Point mutants of a nanobody designed against an HxlR family transcriptional regulator

The starting design was a 119-residue nanobody (VHH) modelled against a largely helical surface of an HxlR family transcriptional regulator from Alphaproteobacteria. All structures and binding effects described here were computed, and none were measured.

Target sequence: MLDIKPDPYAALCPSRQIIAVIGDKWSLLIIPLLLDGPMRNAELMRAIEGISQKMLTQTLKRLEDYNLVTRRDYGEVPPRVDYRLSPLGHSLAAVISSLDNWVIENFEDMTRKQSHA

Starting nanobody: EVQLVESGGGLVQAGGSLRLFCAASGFTIRPSFMAWLRQAPGKRREWVALINLGGRAGVAKSVKDRFTISRDNAKNTVSLQMNSLKPEDTAIYFCAKVIFYLGIREESWGQGTQVTVSS

Predicted complex (target, then binder):
Amino acid sequence: MLDIKPDPYAALCPSRQIIAVIGDKWSLLIIPLLLDGPMRNAELMRAIEGISQKMLTQTLKRLEDYNLVTRRDYGEVPPRVDYRLSPLGHSLAAVISSLDNWVIENFEDMTRKQSHA
Amino acid sequence: EVQLVESGGGLVQAGGSLRLFCAASGFTIRPSFMAWLRQAPGKRREWVALINLGGRAGVAKSVKDRFTISRDNAKNTVSLQMNSLKPEDTAIYFCAKVIFYLGIREESWGQGTQVTVSS
């Protein structure tokens, strides 16, 4: 019987799993959108240029699987479902905000070499 | 289709002020970094100001304390308040959507708005 442990390359570090989340374009757009409160699927579709319904559904499911987003179904016809940040999702949104701030503070220095070319 | 439309440019004397506006259609600006860039004749396009999702902003050192970027998510607009204008601020000003996190930069430009500062 093979040792059925997490693949060392896929699960070497929990930070690699979260890096896969924050390296995903759609996750980086969805998480900040939810900071001001819950949003429905249609609202997220309108807010995110270029996302397909399939991609939005897949990304939201991934965020749910990581306990970053909570889905609530109101049981209506047509369906009414919204998504909100979990407490863990809020903490990750704060980290993303810190990265944003770093970019703002450093963007000029980051391009300084290119200015001389 | 997604569009950015800049407005508010014009001719102004040194020391004067202008306010530029950028209106977005076809998308909401809330999830995006938004920026103002400018290009003077014969020069490379340069970054002027950047504003993140939550309204935190930065400006280039050359315009610090003179220019302020702001956003109005309800009106789907970004603005650039330009005070104490100098002749070297003369340029075409462009509004842009910017994505840094992915190593993929997606930008939408309008035609820009001309700002001319006379001495």
């Amino acid at each position: 019987m093979l040792d059925i442990k997490p693949d060392p390359y896929a699960a070497l570090c929990p930070s690699r799993q979260i890096i896969a989340v924050i390296g995903d374009k759609w996750s980086l757009l969805i998480i900040p959108l939810l900071l001001d409160g819950p949003m429905r699927n249609a609202e997220l579709m309108r807010a995110i240029e270029g996302i397909s319904q399939k991609m939005l559904t897949q990304t939201l499911k991934r965020l749910e699987d990581y306990n970053l987003v909570t889905r609530r179904d109101y049981g209506e016809v047509p369906p009414r479902v919204d998504y909100r940040l979990s407490p863990l999702g809020h903490s990750l949104a704060a980290v993303i905000s810190s990265l944003d701030n770093w970019v703002i503070e450093n963007f000029e220095d980051m391009t300084r070499k290119q200015s001389h070319a | 289709e997604v569009q950015l439309v800049e407005s508010g440019g014009g001719l102004v004397q040194a020391g004067g002020s202008l306010r530029l506006f950028c209106a977005a259609s076809g998308f909401t600006i809330r999830p995006s970094f938004m920026a103002w860039l400018r290009q003077a004749p014969g020069k490379r396009r340069e970054w002027v100001a950047l504003i993140n999702l939550g309204g935190r902003a930065g400006v280039a050192k050359s315009v610090k304390d003179r220019f302020t970027i702001s956003r109005d998510n309800a009106k789907n607009t970004v603005s650039l308040q330009m005070n104490s204008l100098k002749p070297e601020d003369t340029a075409i000003y462009f509004c842009a959507k910017v994505i840094f996190y992915l190593g993929i930069r997606e930008e939408s430009w309008g035609q820009g708005t001309q700002v001319t500062v006379s001495s």

Numbering is sequential along each chain, without an antibody scheme, and residues are the nanobody's unless marked as the target's. CDR1 lay against target Leu33, Asp36, Ala47 and Glu49. Phe33, CDR2 and nearby framework residues covered the helical stretch from target Asp100 to Glu108, while CDR3 reached target Gly23, Lys25, Leu28 and Val103. Each mutant was compared with its parent sequence, the best design up to that point.

The Asn52Met mutant, in CDR2, scored below the parent sequence. Asn52 had hydrogen-bonded to target Asn101 and rested against target Ile104, whereas the mutant could not be placed reliably on the target. Methionine lacks the amide group, so the loss of a polar anchor was a plausible cause.

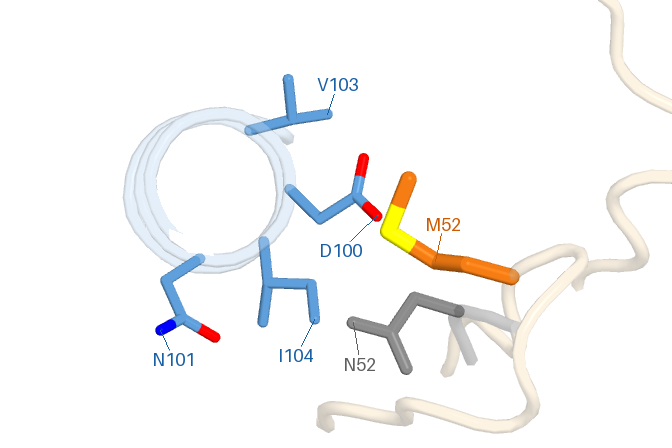
Asn52Met, with the old side chain in gray, the new one in orange and target Asp100, Asn101, Val103 and Ile104 in blue. Dashes in these pictures mark polar contacts in a single prediction; the text goes by what most predictions agree on, which may be fewer bonds.

In CDR3, Tyr101Asn had a negative predicted effect. The tyrosine had lain against target Leu28, and no dependable binding mode emerged with asparagine. A short polar side chain was probably a poor substitute for an aromatic ring beside leucine.

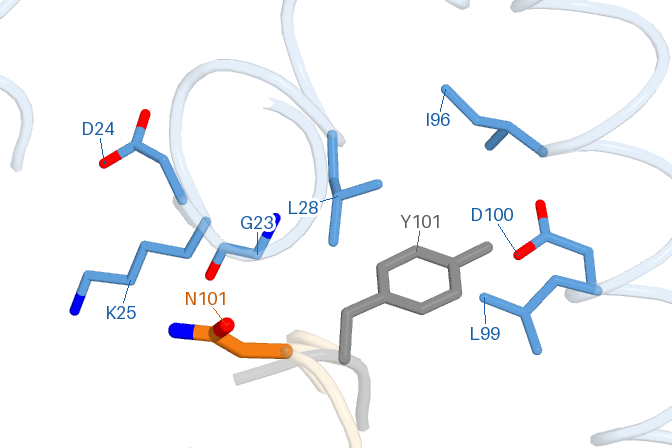
Tyr101Asn among target residues including Gly23, Lys25 and Leu28.

The CDR2 mutant Arg56Leu scored level with the parent sequence and was not kept. Leucine preserved the packing against target Asn101 and Ile104 but gave up the salt bridge to target Glu105, while Asn52 gained a hydrogen bond to target Asp100. The charge pair apparently added little, or its loss was offset.

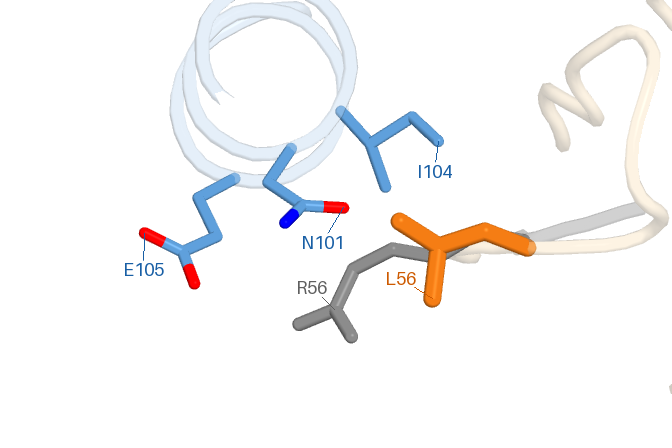
Arg56Leu with target Asn101, Ile104 and Glu105.

For Arg30Tyr, in CDR1, the predicted effect was negative. Arg30 had combined packing against target Leu33 with a salt bridge to target Asp36, roles suited to a long chain with a charged tip. The mutant's placement was uncertain, but neutral tyrosine could not have supplied that bridge.

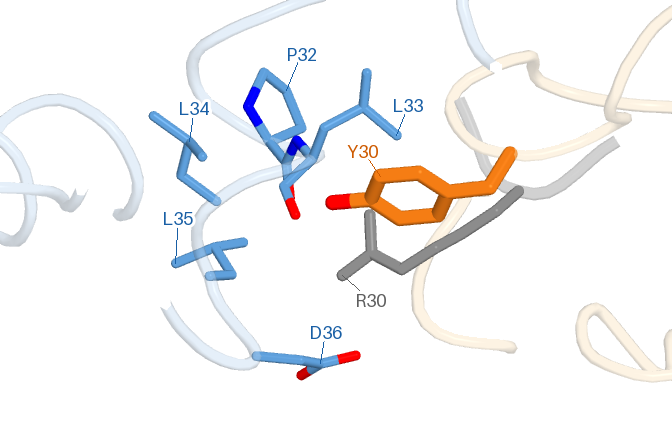
Arg30Tyr laid onto the parent's pose, with target Pro32 through Asp36.

Ser32Tyr, also in CDR1, scored far above the parent sequence and replaced it. Serine had made no persistent contact, whereas tyrosine reached target Leu29 and hydrogen-bonded to the backbone of target Glu49. Trp47 also gained a hydrogen bond to target Thr111. Tyrosine probably suited this site by offering a ring to a nonpolar helix residue and a hydroxyl to the neighbouring loop.

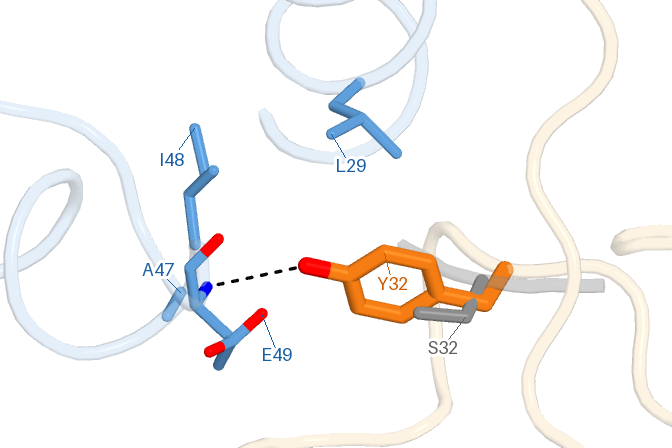
Ser32Tyr with target Leu29, Ala47, Ile48 and Glu49.

The predicted effect of Leu50Tyr, in CDR2, was negative. Either side chain met target Ile104 and Phe107, but other contacts shifted. Trp47 lost its hydrogen bond to target Thr111, Leu102 left target Gly23, and Glu106 lost its salt bridge to target Lys25. The nanobody's Ile104 gained contact with target Phe107, and Glu107 approached the like-charged target Glu49. The larger ring may have disturbed the seating of CDR3.

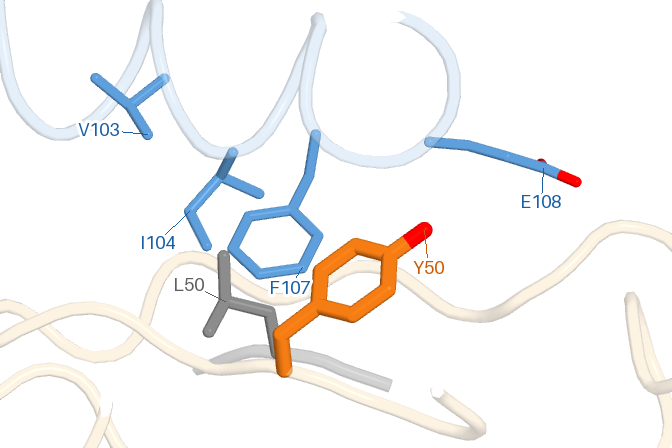
Leu50Tyr with target Val103, Ile104, Phe107 and Glu108.

The Tyr32Trp mutant scored far below the parent sequence. Where tyrosine had engaged target Leu29 and the backbone of target Glu49, tryptophan gave no trustworthy model of the complex. Aromatic character alone seemed insufficient, perhaps because the indole was too bulky or lacked the hydroxyl.

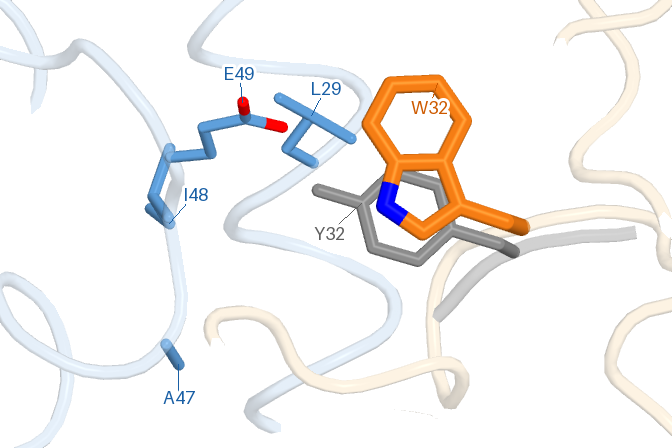
Tyr32Trp with target Leu29, Ala47, Ile48 and Glu49.

Reversing a CDR3 charge with Glu106Arg had a negative predicted effect. Glutamate had lain against target Lys25 and formed a salt bridge with it, while arginine found no lasting partner, as might be expected near another positive charge. A new backbone hydrogen bond between Thr28 and target Ala47 evidently did not compensate.

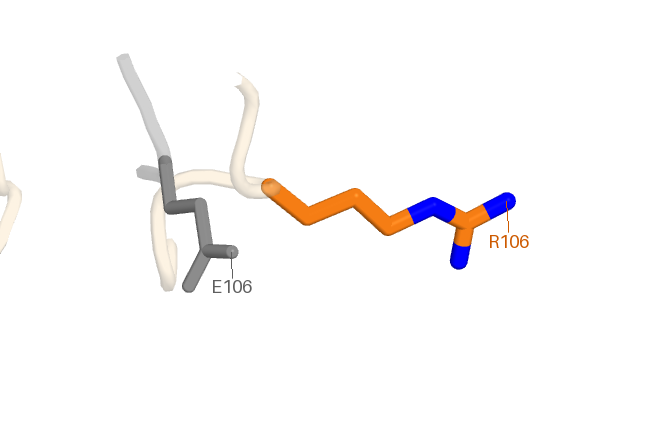
Glu106Arg, with the parent nanobody laid onto the mutant's pose and no target residue near enough to draw.

Phe33Val, in CDR1, scored below the parent sequence. The phenyl ring had spanned target Asp100, Val103 and Ile104, but valine only grazed the last of these. Although Thr28 again bonded to the backbone of target Ala47, the smaller side chain probably left too much of the helix uncovered.

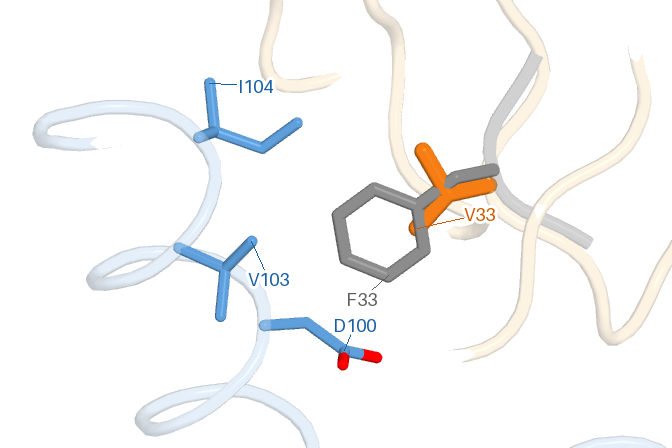
Phe33Val with target Asp100, Val103 and Ile104.

Ile104Gly, in the nanobody's CDR3, had a strongly positive predicted effect and was carried forward. Neither residue contacted the target consistently, so the benefit appeared indirect. Backbone hydrogen bonds formed between Leu102 and target Gly23 and between Thr28 and target Ala47, and Ile99 met target Leu29, although Trp47 lost its hydrogen bond to target Thr111. Glycine removes bulk and permits backbone angles that isoleucine resists, which may have let the loop settle more closely.

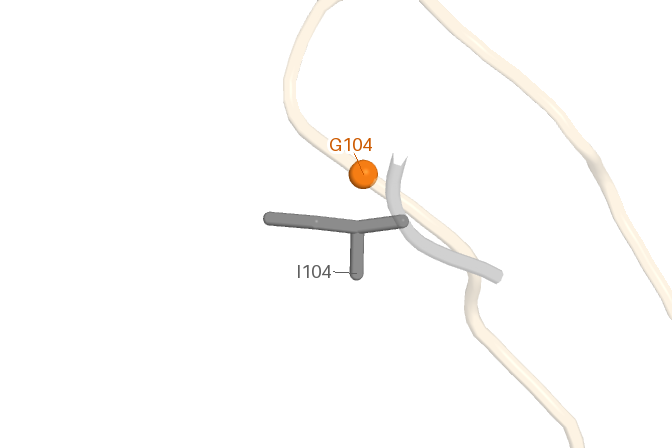
Ile104Gly, with no target residue near enough to draw.

The CDR2 mutant Gly58Ala scored above the parent sequence and took its place. Glycine had only brushed target Ile104 and Phe107, whereas alanine packed against the latter. The added methyl group probably filled a small nonpolar gap, outweighing the lost contact between Ile99 and target Leu29.

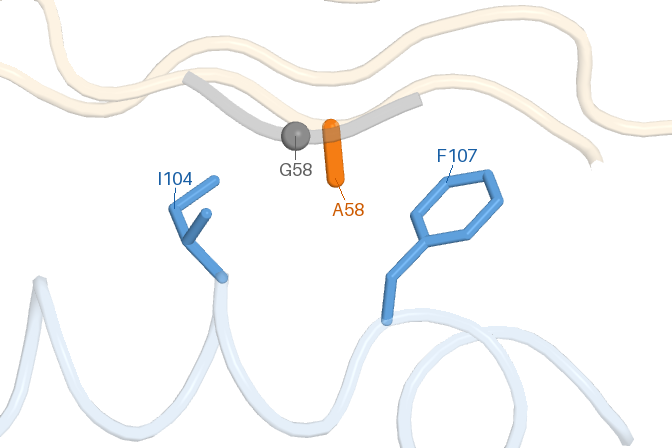
Gly58Ala with target Ile104 and Phe107.

With Asn52Tyr, the predicted effect was strongly negative. In this parent, asparagine hydrogen-bonded to target Asn101 and the backbone of target Asp100, and packed against target Asp100 and Ile104. Tyrosine retained only the packing with target Asp100. Arg56 left target Ile104 and bonded to target Ser97, Arg30 came off target Leu33, and Pro31 met target Pro32. Together with the methionine result, this suggested a site suited to a compact hydrogen-bonding side chain.

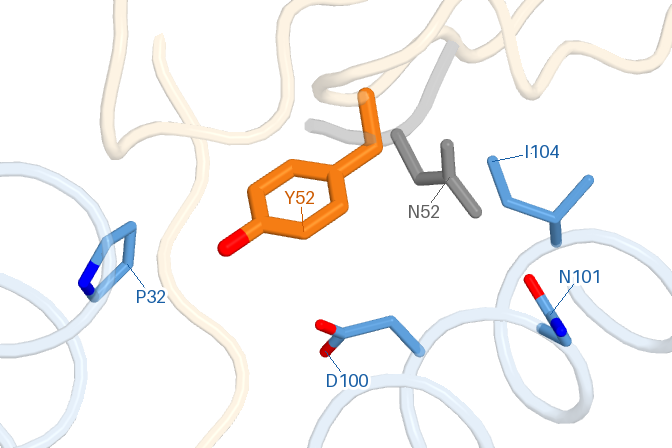
Asn52Tyr with target Pro32, Asp100, Asn101 and Ile104.

Gly26Asp, in CDR1, was predicted to be neutral and was not adopted. Like glycine, aspartate made only glancing contact with target Arg46, and no salt bridge formed despite the opposite charges. Elsewhere, the Arg105 backbone gained a hydrogen bond to target Gln114, and Val2 lost contact with target Glu49.

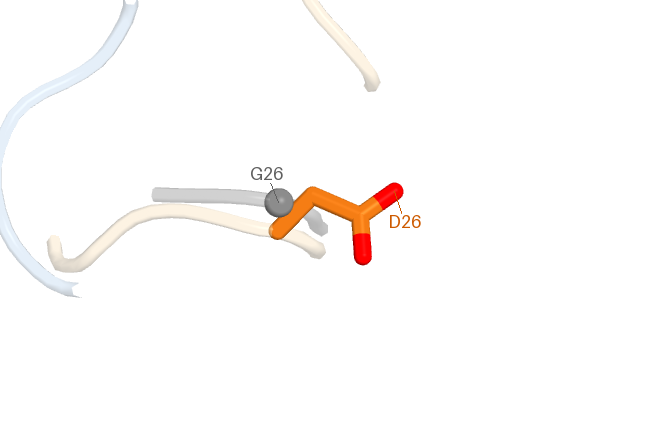
Gly26Asp, with no target residue within drawing range.

Gly26Leu scored about the same as the parent sequence, so glycine stayed. Leucine also merely skimmed target Arg46, suggesting that this position was too peripheral for either charge or hydrophobic bulk to matter much.

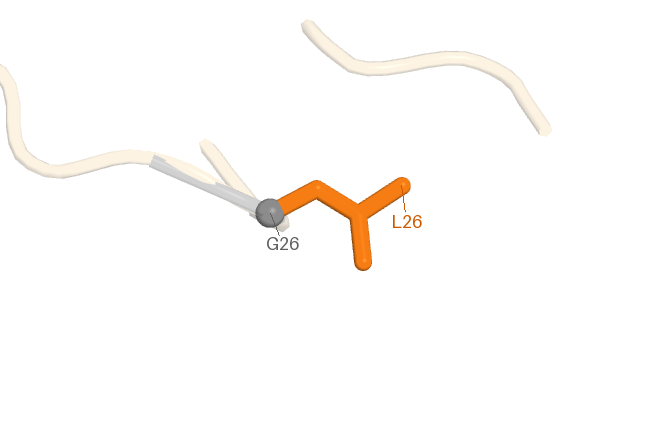
Gly26Leu, with no target residue close enough to show.

The predicted effect of Arg56Lys was neutral, and arginine was retained. In this parent, Arg56 touched target Asn101 and Ile104 without a salt bridge. Lysine kept those contacts and added packing and a salt bridge with target Glu105. As with leucine, the result implied that this charge pair was worth little, possibly because water competed for the charged groups.

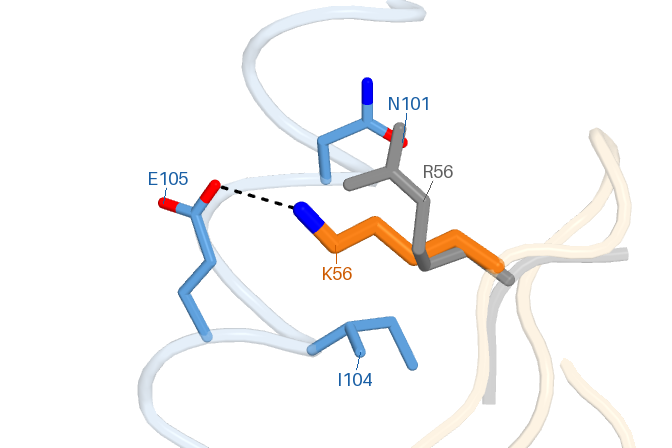
Arg56Lys with target Asn101, Ile104 and Glu105.

Phe100Tyr, in CDR3, scored on a par with the parent sequence and was set aside. Both rings lay against target Val103 and Met110, and tyrosine added a hydrogen bond to the latter's backbone. Ile99 regained target Leu29 and Arg105 bonded to the backbone of target Thr111, but Trp47 parted from target Phe107. These changes may have cancelled, or the shared ring may have been what mattered.

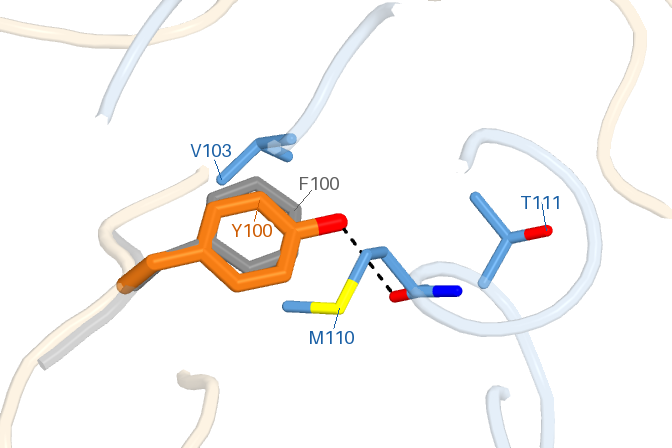
Phe100Tyr with target Val103, Met110 and Thr111.

The CDR2 mutation Val59Tyr had a negative predicted effect. Valine had made marginal contact with target Phe107, and tyrosine made none that persisted. Ala58 gained contact with target Ile104, while packing was lost between Trp47 and target Thr111 and between Phe100 and target Met110. The contacts at position 59 did not explain the result, which may have reflected these indirect losses.

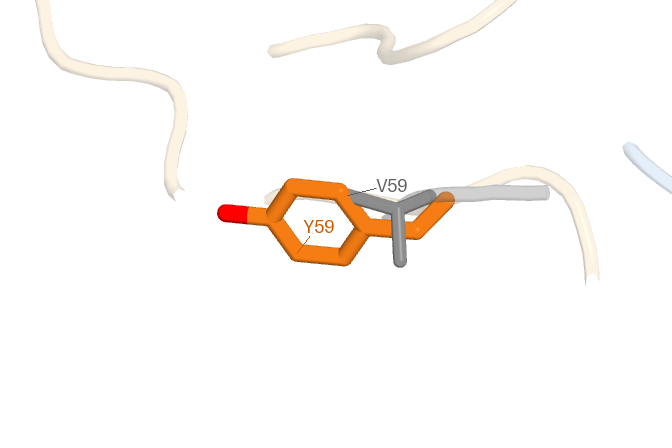
Val59Tyr, with no target residue near enough to draw.

The best design overall carried Ser32Tyr, Gly58Ala and Ile104Gly. It scored far above the starting design, and its interface was predicted with confidence.

Final nanobody: EVQLVESGGGLVQAGGSLRLFCAASGFTIRPYFMAWLRQAPGKRREWVALINLGGRAAVAKSVKDRFTISRDNAKNTVSLQMNSLKPEDTAIYFCAKVIFYLGGREESWGQGTQVTVSS

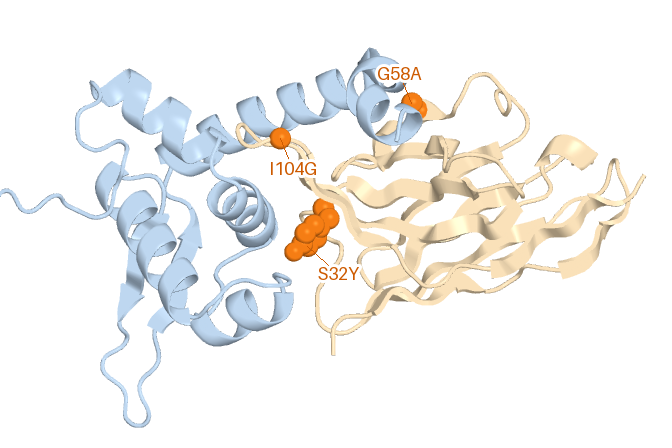
The whole final complex, with the target in pale blue, the nanobody in pale orange and the side chains that differ from the start as orange spheres.

Against this target, the predictions favored tyrosine at nanobody position 32, linking target Leu29 to the backbone of target Glu49, and a compact asparagine at 52, hydrogen-bonding to target Asp100 and Asn101. The nonpolar helix face of target Val103, Ile104 and Phe107 was best served by side chains of matching size: phenylalanine at 33, leucine at 50, alanine at 58 and either phenylalanine or tyrosine at 100. The predictions also favored Arg30 opposite target Asp36, Glu106 opposite target Lys25, tyrosine at 101, and glycine at 104, which probably helped CDR3 meet the backbone of target Gly23.

Positions 26 and 56 tolerated the mutations tried but gained nothing from them. The predictions argued against larger side chains at 50, 52 and 59, tryptophan at 32, smaller replacements for the rings at 33 and 101, and removal or reversal of the complementary charges at 30 and 106.